User: How can a binder grip a helical surface where alanine, valine and methionine lie between acidic side chains on one side and basic ones on the other? The target is a DUF465 domain-containing protein from Phyllobacteriaceae, and the design is an 80-residue minibinder.

Target sequence: MSDQEQAEIRLAVARLKQEHADFDAAINAMIQVGCDQLRIQRMKKKKLIIKDKLQELEDKVIPDIIA

Starting binder: SDQEMLDVLLEAAVEAGRPDLINLVASMAKRQLSPAGRRRTARLMRSLYERVKAMPPSRRNNAELQRLFLEAAAEVASAQ

Modelled complex:
């Protein structure tokens, strides 16, 4: 895998990490304000999908030192 | 939809007095919404500002909350 492809994967990982954190914060806020359970569950499903994509991409990251 | 969920969070920011929710919505809107969606979110932020400005001040309805609605609306609208 080229250095350019690794850089693109690492960028995608960083974006997914931020997106996952955003959905986590949104879910916690919705619970605290007593939002309806269907909306909370929809957000949890989206967070899980993001987590699955993140794990798949992280498996493709090649450590610079340990490879 | 993502737009509907962000609208819910903005309404919650008013009810809970949570300035961090306004910043969260602005961050998510810039990343996830189309330019048209961002403009719609900015309009809602300005509408909520006008609503909270008309309400009595309280621990949850303070100057920080009101300022953040205006600043976030400008930020989201300009992120085309």
């Amino acid at each position: 895998m080229s250095d350019q492809e690794q850089a693109e994967i690492r960028l995608a990982v960083a974006r997914l990490k931020q997106e996952h954190a955003d959905f986590d914060a949104a879910i916690n806020a919705m619970i605290q304000v007593g939002c309806d359970q269907l909306r909370i569950q929809r957000m949890k499903k989206k967070k899980l999908i993001i987590k699955d994509k993140l794990q798949e991409l992280e498996d493709k990251v090649i450590p610079d030192i340990i490879a | 939809s993502d737009q509907e969920m962000l609208d819910v969070l903005l309404e919650a920011a008013v009810e809970a007095g949570r300035p961090d929710l306004i910043n969260l919505v602005a961050s998510m809107a810039k990343r996830q919404l189309s330019p048209a969606g961002r403009r719609r979110t900015a309009r809602l932020m300005r509408s909520l500002y006008e609503r909270v400005k008309a309400m009595p001040p309280s621990r949850r309805n303070n100057a920080e909350l009101q300022r953040l609605f205006l600043e976030a609306a400008a930020e989201v609208a300009s992120a085309q």

Advisor: Such a surface poses problems of both shape and charge. All the structures and outcomes here are computed predictions, untested by experiment. Each mutant is compared with the baseline, the best design so far.

User: What does R18->H/R31->Y do to the binder?

Advisor: Loop residue R18 hydrogen-bonds to target Q32, while R31 in helix 2 lies against target Q18 and forms a salt bridge with target D22. Predicted binding is reduced. No reliable bound arrangement emerges, and losing either arginine could be responsible.

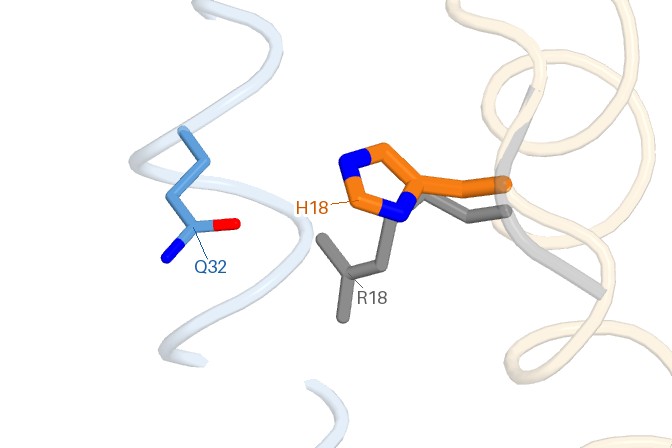
R18->H is overlaid on the baseline pose near target Q32, with the old side chain gray, the new one orange and the target blue. Throughout, dashed lines are the polar contacts of just the one model drawn; only those that persist from model to model count as bonds in the text.

User: What about M28->K?

Advisor: M28, in helix 2, rests on target D22 and F23. The change is predicted to be deleterious. The mutant's placement is uncertain, but any attraction to D22 may fail to repay the cost of partly burying a charge.

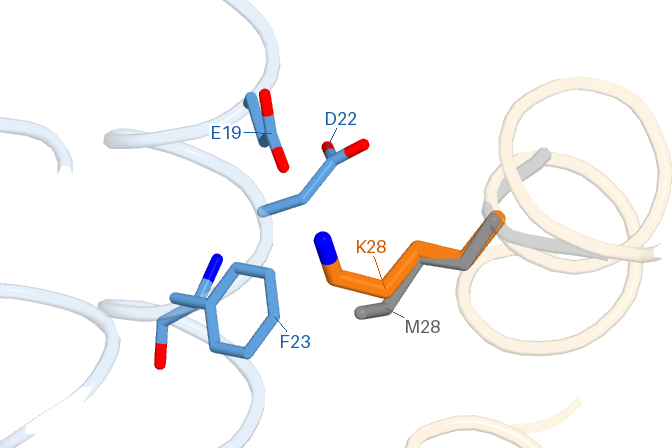
M28->K is overlaid on the baseline pose beside target E19, D22 and F23.

User: And R18->Y?

Advisor: This replaces only the arginine bonded to target Q32. The mutant is inferior by the score. Its contacts are unresolved, though tyrosine may lack the flexible reach that bond needs.

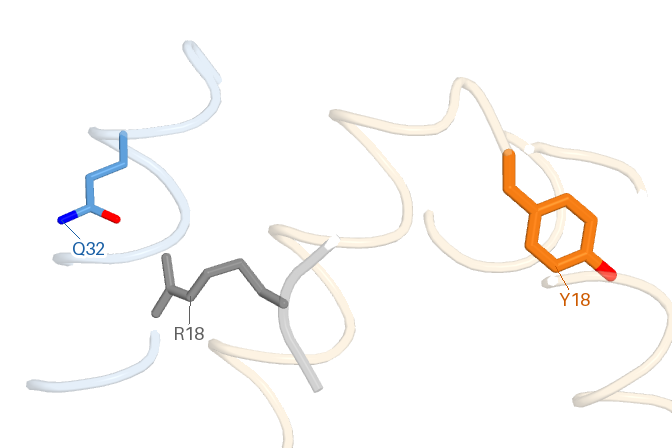
R18->Y is superimposed on the baseline pose near target Q32.

User: How does A12->L/L21->K fare?

Advisor: A12 in helix 1 touches target V33, and L21 in helix 2 touches target A29. The modelled interface deteriorates. With no dependable pose, crowding by leucine and a charge against nonpolar surface are both possible causes.

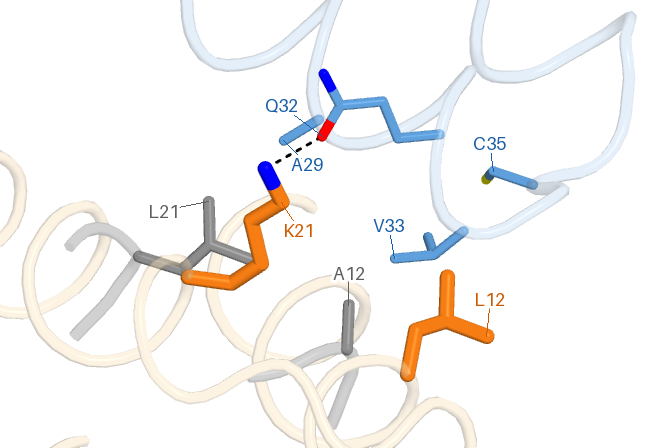
A12->L/L21->K appears with target A29, Q32, V33 and C35.

User: What happens with M5->W/M28->G?

Advisor: M5 in helix 1 meets target M43, and M28 meets target D22 and F23. Predicted binding is reduced. The binder cannot be placed reliably; tryptophan may be too bulky, or glycine may remove packing and loosen helix 2.

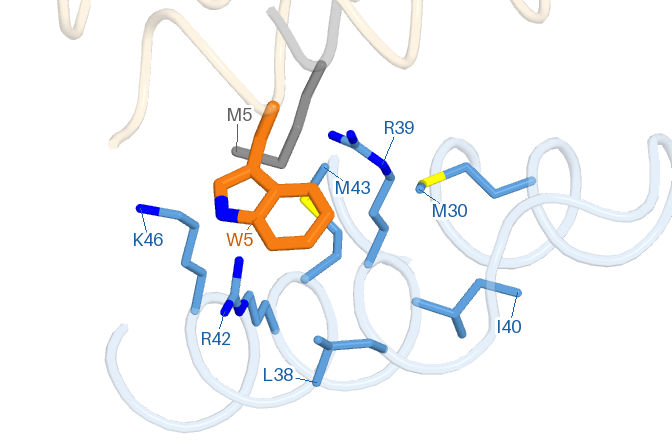
M5->W is shown among target M30, R39, R42, M43 and K46.

User: And D2->F/A63->G?

Advisor: D2 in helix 1 forms a salt bridge with target K46, while A63 in helix 4 has no lasting target contact. The pair is predicted to be beneficial and enters the baseline. F2 lies against target D22 and F23. Binder M5 gains target A26 and binder L9 gains target A29 and M30, while binder L24 leaves target A25 and A26. G63 also lacks a steady contact, so aromatic packing is the likelier cause, though neither change is tested alone.

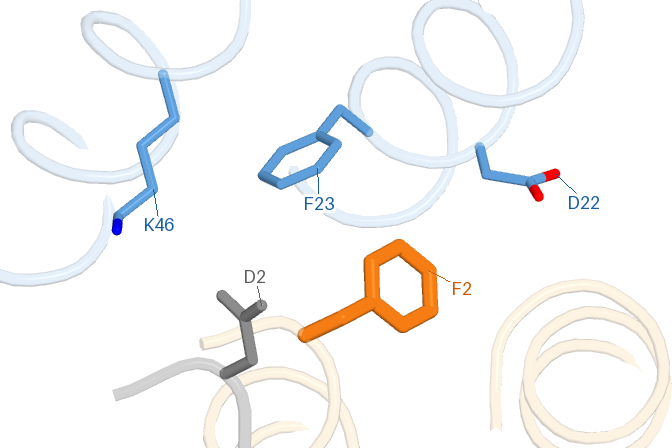
D2->F appears with target D22, F23 and K46.

User: What does R18->L/Q32->A do?

Advisor: Binder R18 hydrogen-bonds to target Q32, and the binder's own Q32, in helix 2, to target D22. The modelled interface deteriorates sharply. No trustworthy pose remains, perhaps because neither new side chain can form a hydrogen bond.

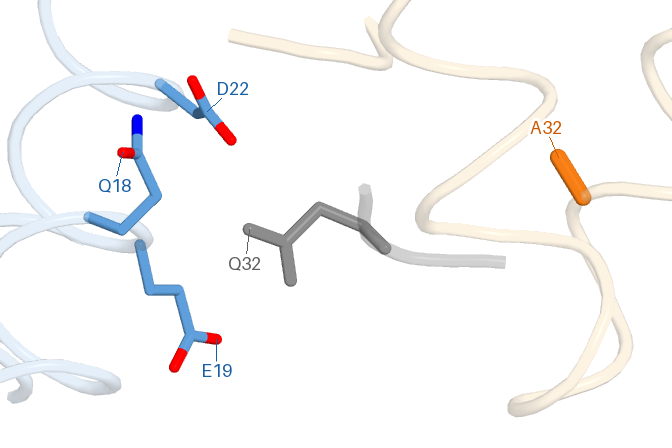
Binder Q32->A is overlaid on the baseline pose beside target Q18, E19 and D22.

User: How about R18->F?

Advisor: Again the arginine's partner is target Q32. This mutant is inferior by the score, and its docking is uncertain. With the tyrosine result, that suggests a ring is a poor substitute for arginine's polar tip.

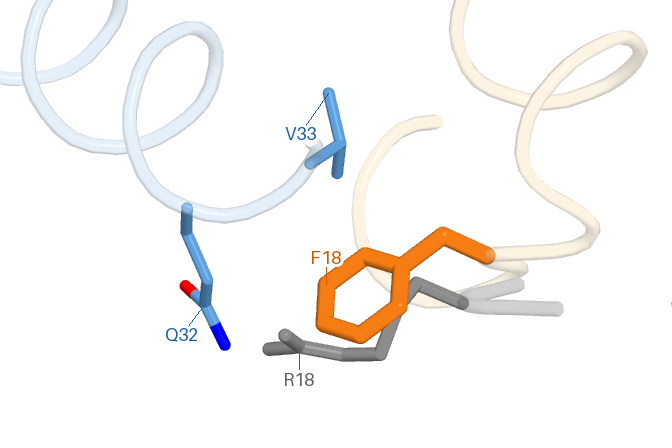
R18->F is shown with target Q32 and V33.

User: And A16->F?

Advisor: A16 in helix 1 touches target V33. Predicted binding is greatly improved, and F16 joins the baseline. The ring covers target V33, G34 and C35, probably burying surface beyond alanine's reach. Other contacts shift too: binder E4 gains a salt bridge with target K46, binder V8 moves from target R39 to M43, and binder F2 loses target F23.

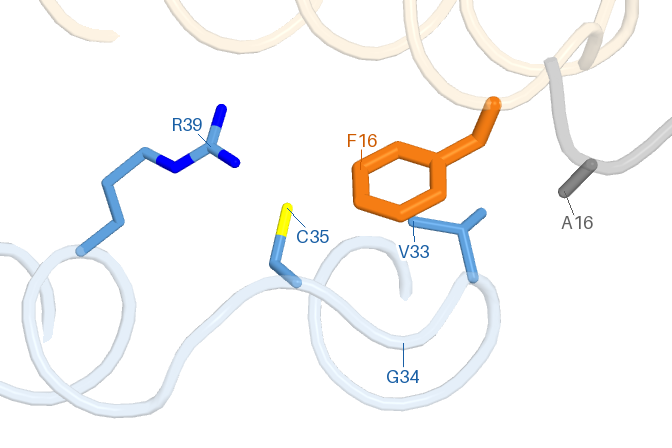
A16->F appears beside target V33, G34, C35 and R39.

User: What about V8->D/Q32->H?

Advisor: V8 in helix 1 rests on target M43, while binder Q32 only grazes target Q18, E19 and D22 in this baseline. The pair is predicted to be strongly deleterious. H32 lies against target Q18 and D22 and hydrogen-bonds to the latter, but D8 merely brushes target M30, R39, R42 and M43. A partly buried carboxylate without a salt bridge is a plausible cause, although histidine may contribute.

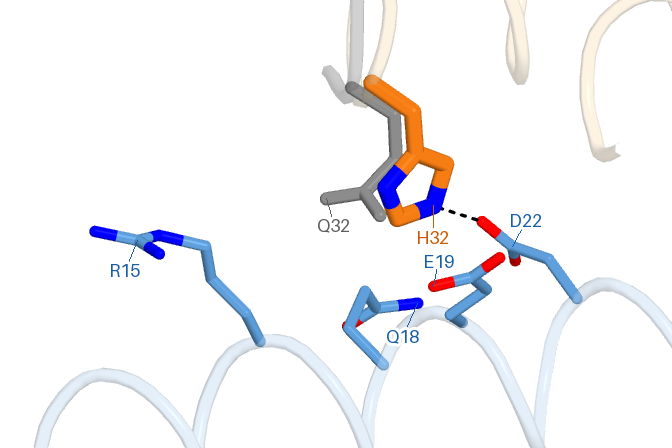
Binder Q32->H is shown with target R15, Q18, E19 and D22.

User: How does M28->I fare?

Advisor: M28 now rests on target D22. The modelled interface improves, so I28 is carried forward. Isoleucine keeps that contact, binder F2 regains target F23, and binder E4 trades target K46 for salt bridges with R39 and R42. Binder M5 and V8 lose some packing. The local contact does not explain the gain; a compact, uncharged side chain may let the helices settle differently.

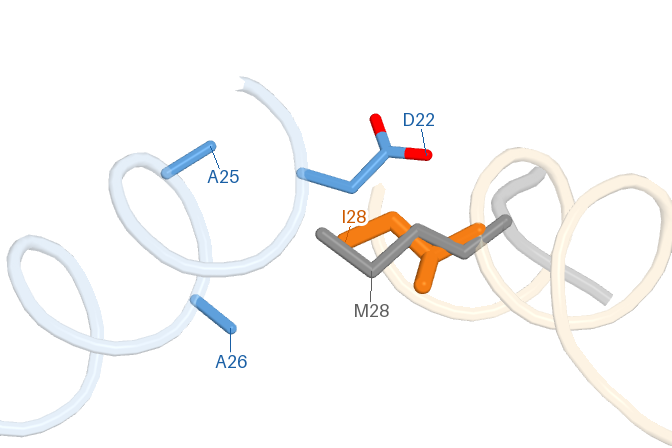
M28->I appears with target D22, A25 and A26.

User: What does L9->K do?

Advisor: L9 in helix 1 sits on target A26, A29 and M30. Predicted binding is greatly reduced. No convincing complex forms in the model, plausibly because this nonpolar patch offers a charge no partner.

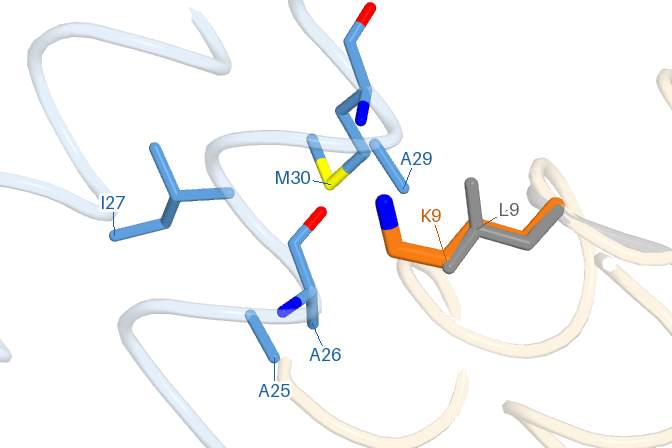
L9->K is superimposed on the baseline pose near target A25, A26, I27, A29 and M30.

User: And L9->Y?

Advisor: The same leucine leaves target A26, A29 and M30. The mutant is far inferior by the score. Its contacts are unresolved, but the ring and hydroxyl may need more room than the helices allow.

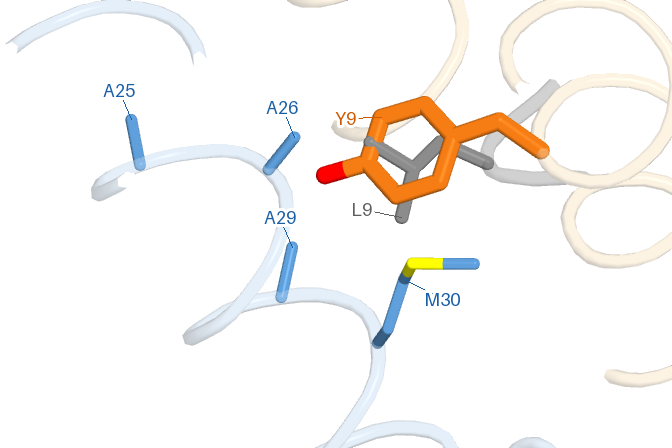
L9->Y is shown with target A25, A26, A29 and M30.

User: What happens with V8->L/F16->Y?

Advisor: V8 currently touches target R39, and F16 touches target V33. Together the changes are predicted to be deleterious. L8 keeps R39 and adds target C35, while Y16 keeps V33, so the contacts offer no clear explanation.

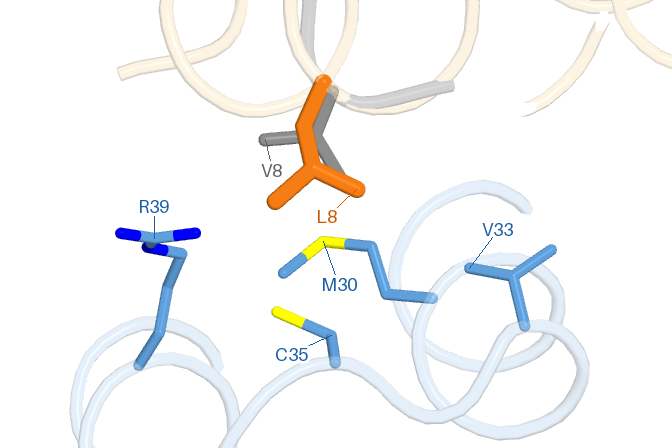
V8->L appears among target M30, V33, C35 and R39.

User: How about L9->F/R31->V?

Advisor: L9 covers target A26, A29 and M30, while R31 engages target Q18 and D22. The modelled interface deteriorates severely. There is no reliable pose; crowding at position 9, the missing salt bridge or both could be responsible.

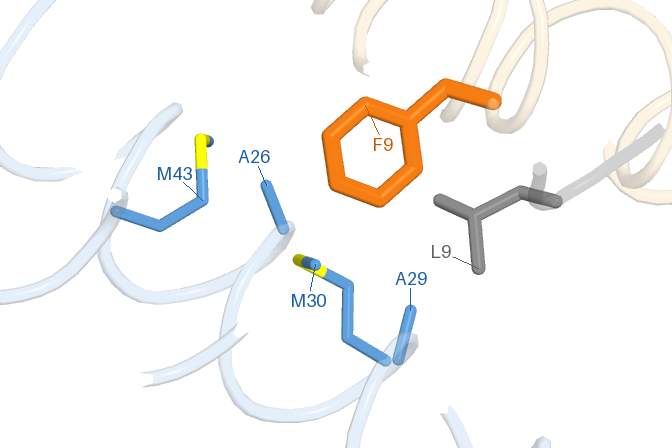
L9->F is shown beside target A26, A29, M30 and M43.

User: And L9->V/Q32->N?

Advisor: L9 occupies that same patch, and binder Q32 lies against target E19 and D22, hydrogen-bonding to D22. Predicted binding is much reduced. V9 retains only target M30, N32 keeps the hydrogen bond without the packing, and binder E4 loses target R39 and M43. Both replacements are shorter, so lost reach is a likely reason.

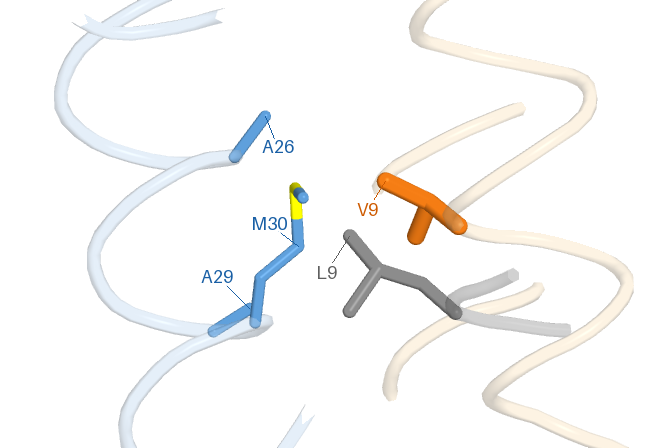
L9->V appears with target A26, A29 and M30.

User: What does R31->T do?

Advisor: R31 leans on target Q18 and pairs with target D22. The change is predicted to be strongly deleterious. T31 hydrogen-bonds to D22, but the salt bridge and Q18 packing are gone, suggesting that arginine's charge and length matter.

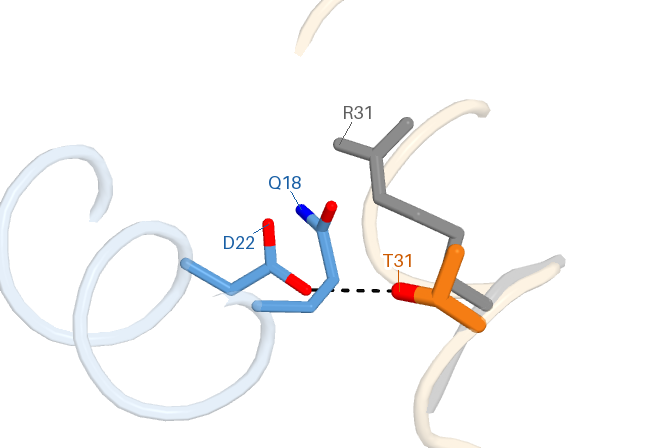
R31->T is shown with target Q18 and D22.

User: Which design is best overall?

Advisor: The one carrying D2->F/A16->F/M28->I/A63->G. It is far superior to the start by the score, and its interface is predicted with confidence.

Final binder: SFQEMLDVLLEAAVEFGRPDLINLVASIAKRQLSPAGRRRTARLMRSLYERVKAMPPSRRNNGELQRLFLEAAAEVASAQ

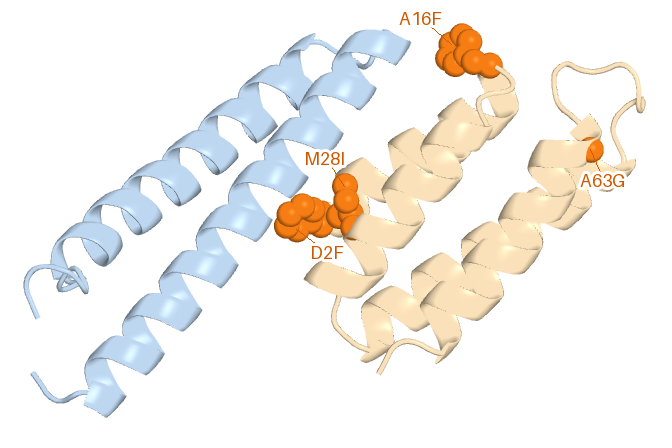
The whole final complex has the target in pale blue, the binder in pale orange and the side chains that differ from the start as orange spheres.

User: So what does this target want from a binder?

Advisor: The predictions favor a fitted nonpolar face on helix 1. Binder M5 covers target F23, A26, M30 and M43, binder L9 fits target A26, A29 and M30, and binder V8 and A12 meet target R39 and V33, respectively. Phenylalanines flank that face: F16 on target V33 has the clearest support, while F2 on target E19, D22 and F23 is assessed only together with G63.

Around this core, the models favor complementary polar groups: binder E4 for target R39 and R42, binder R18 for target Q32, and binder R31 and Q32 for target D22, with compact, nonpolar I28 alongside.

They disfavor lysine at binder positions 9 and 28, tyrosine at 9, aromatic rings at 18 and a short side chain at 31. Paired changes also argue, less firmly, against an acid at 8 or any resizing of L9.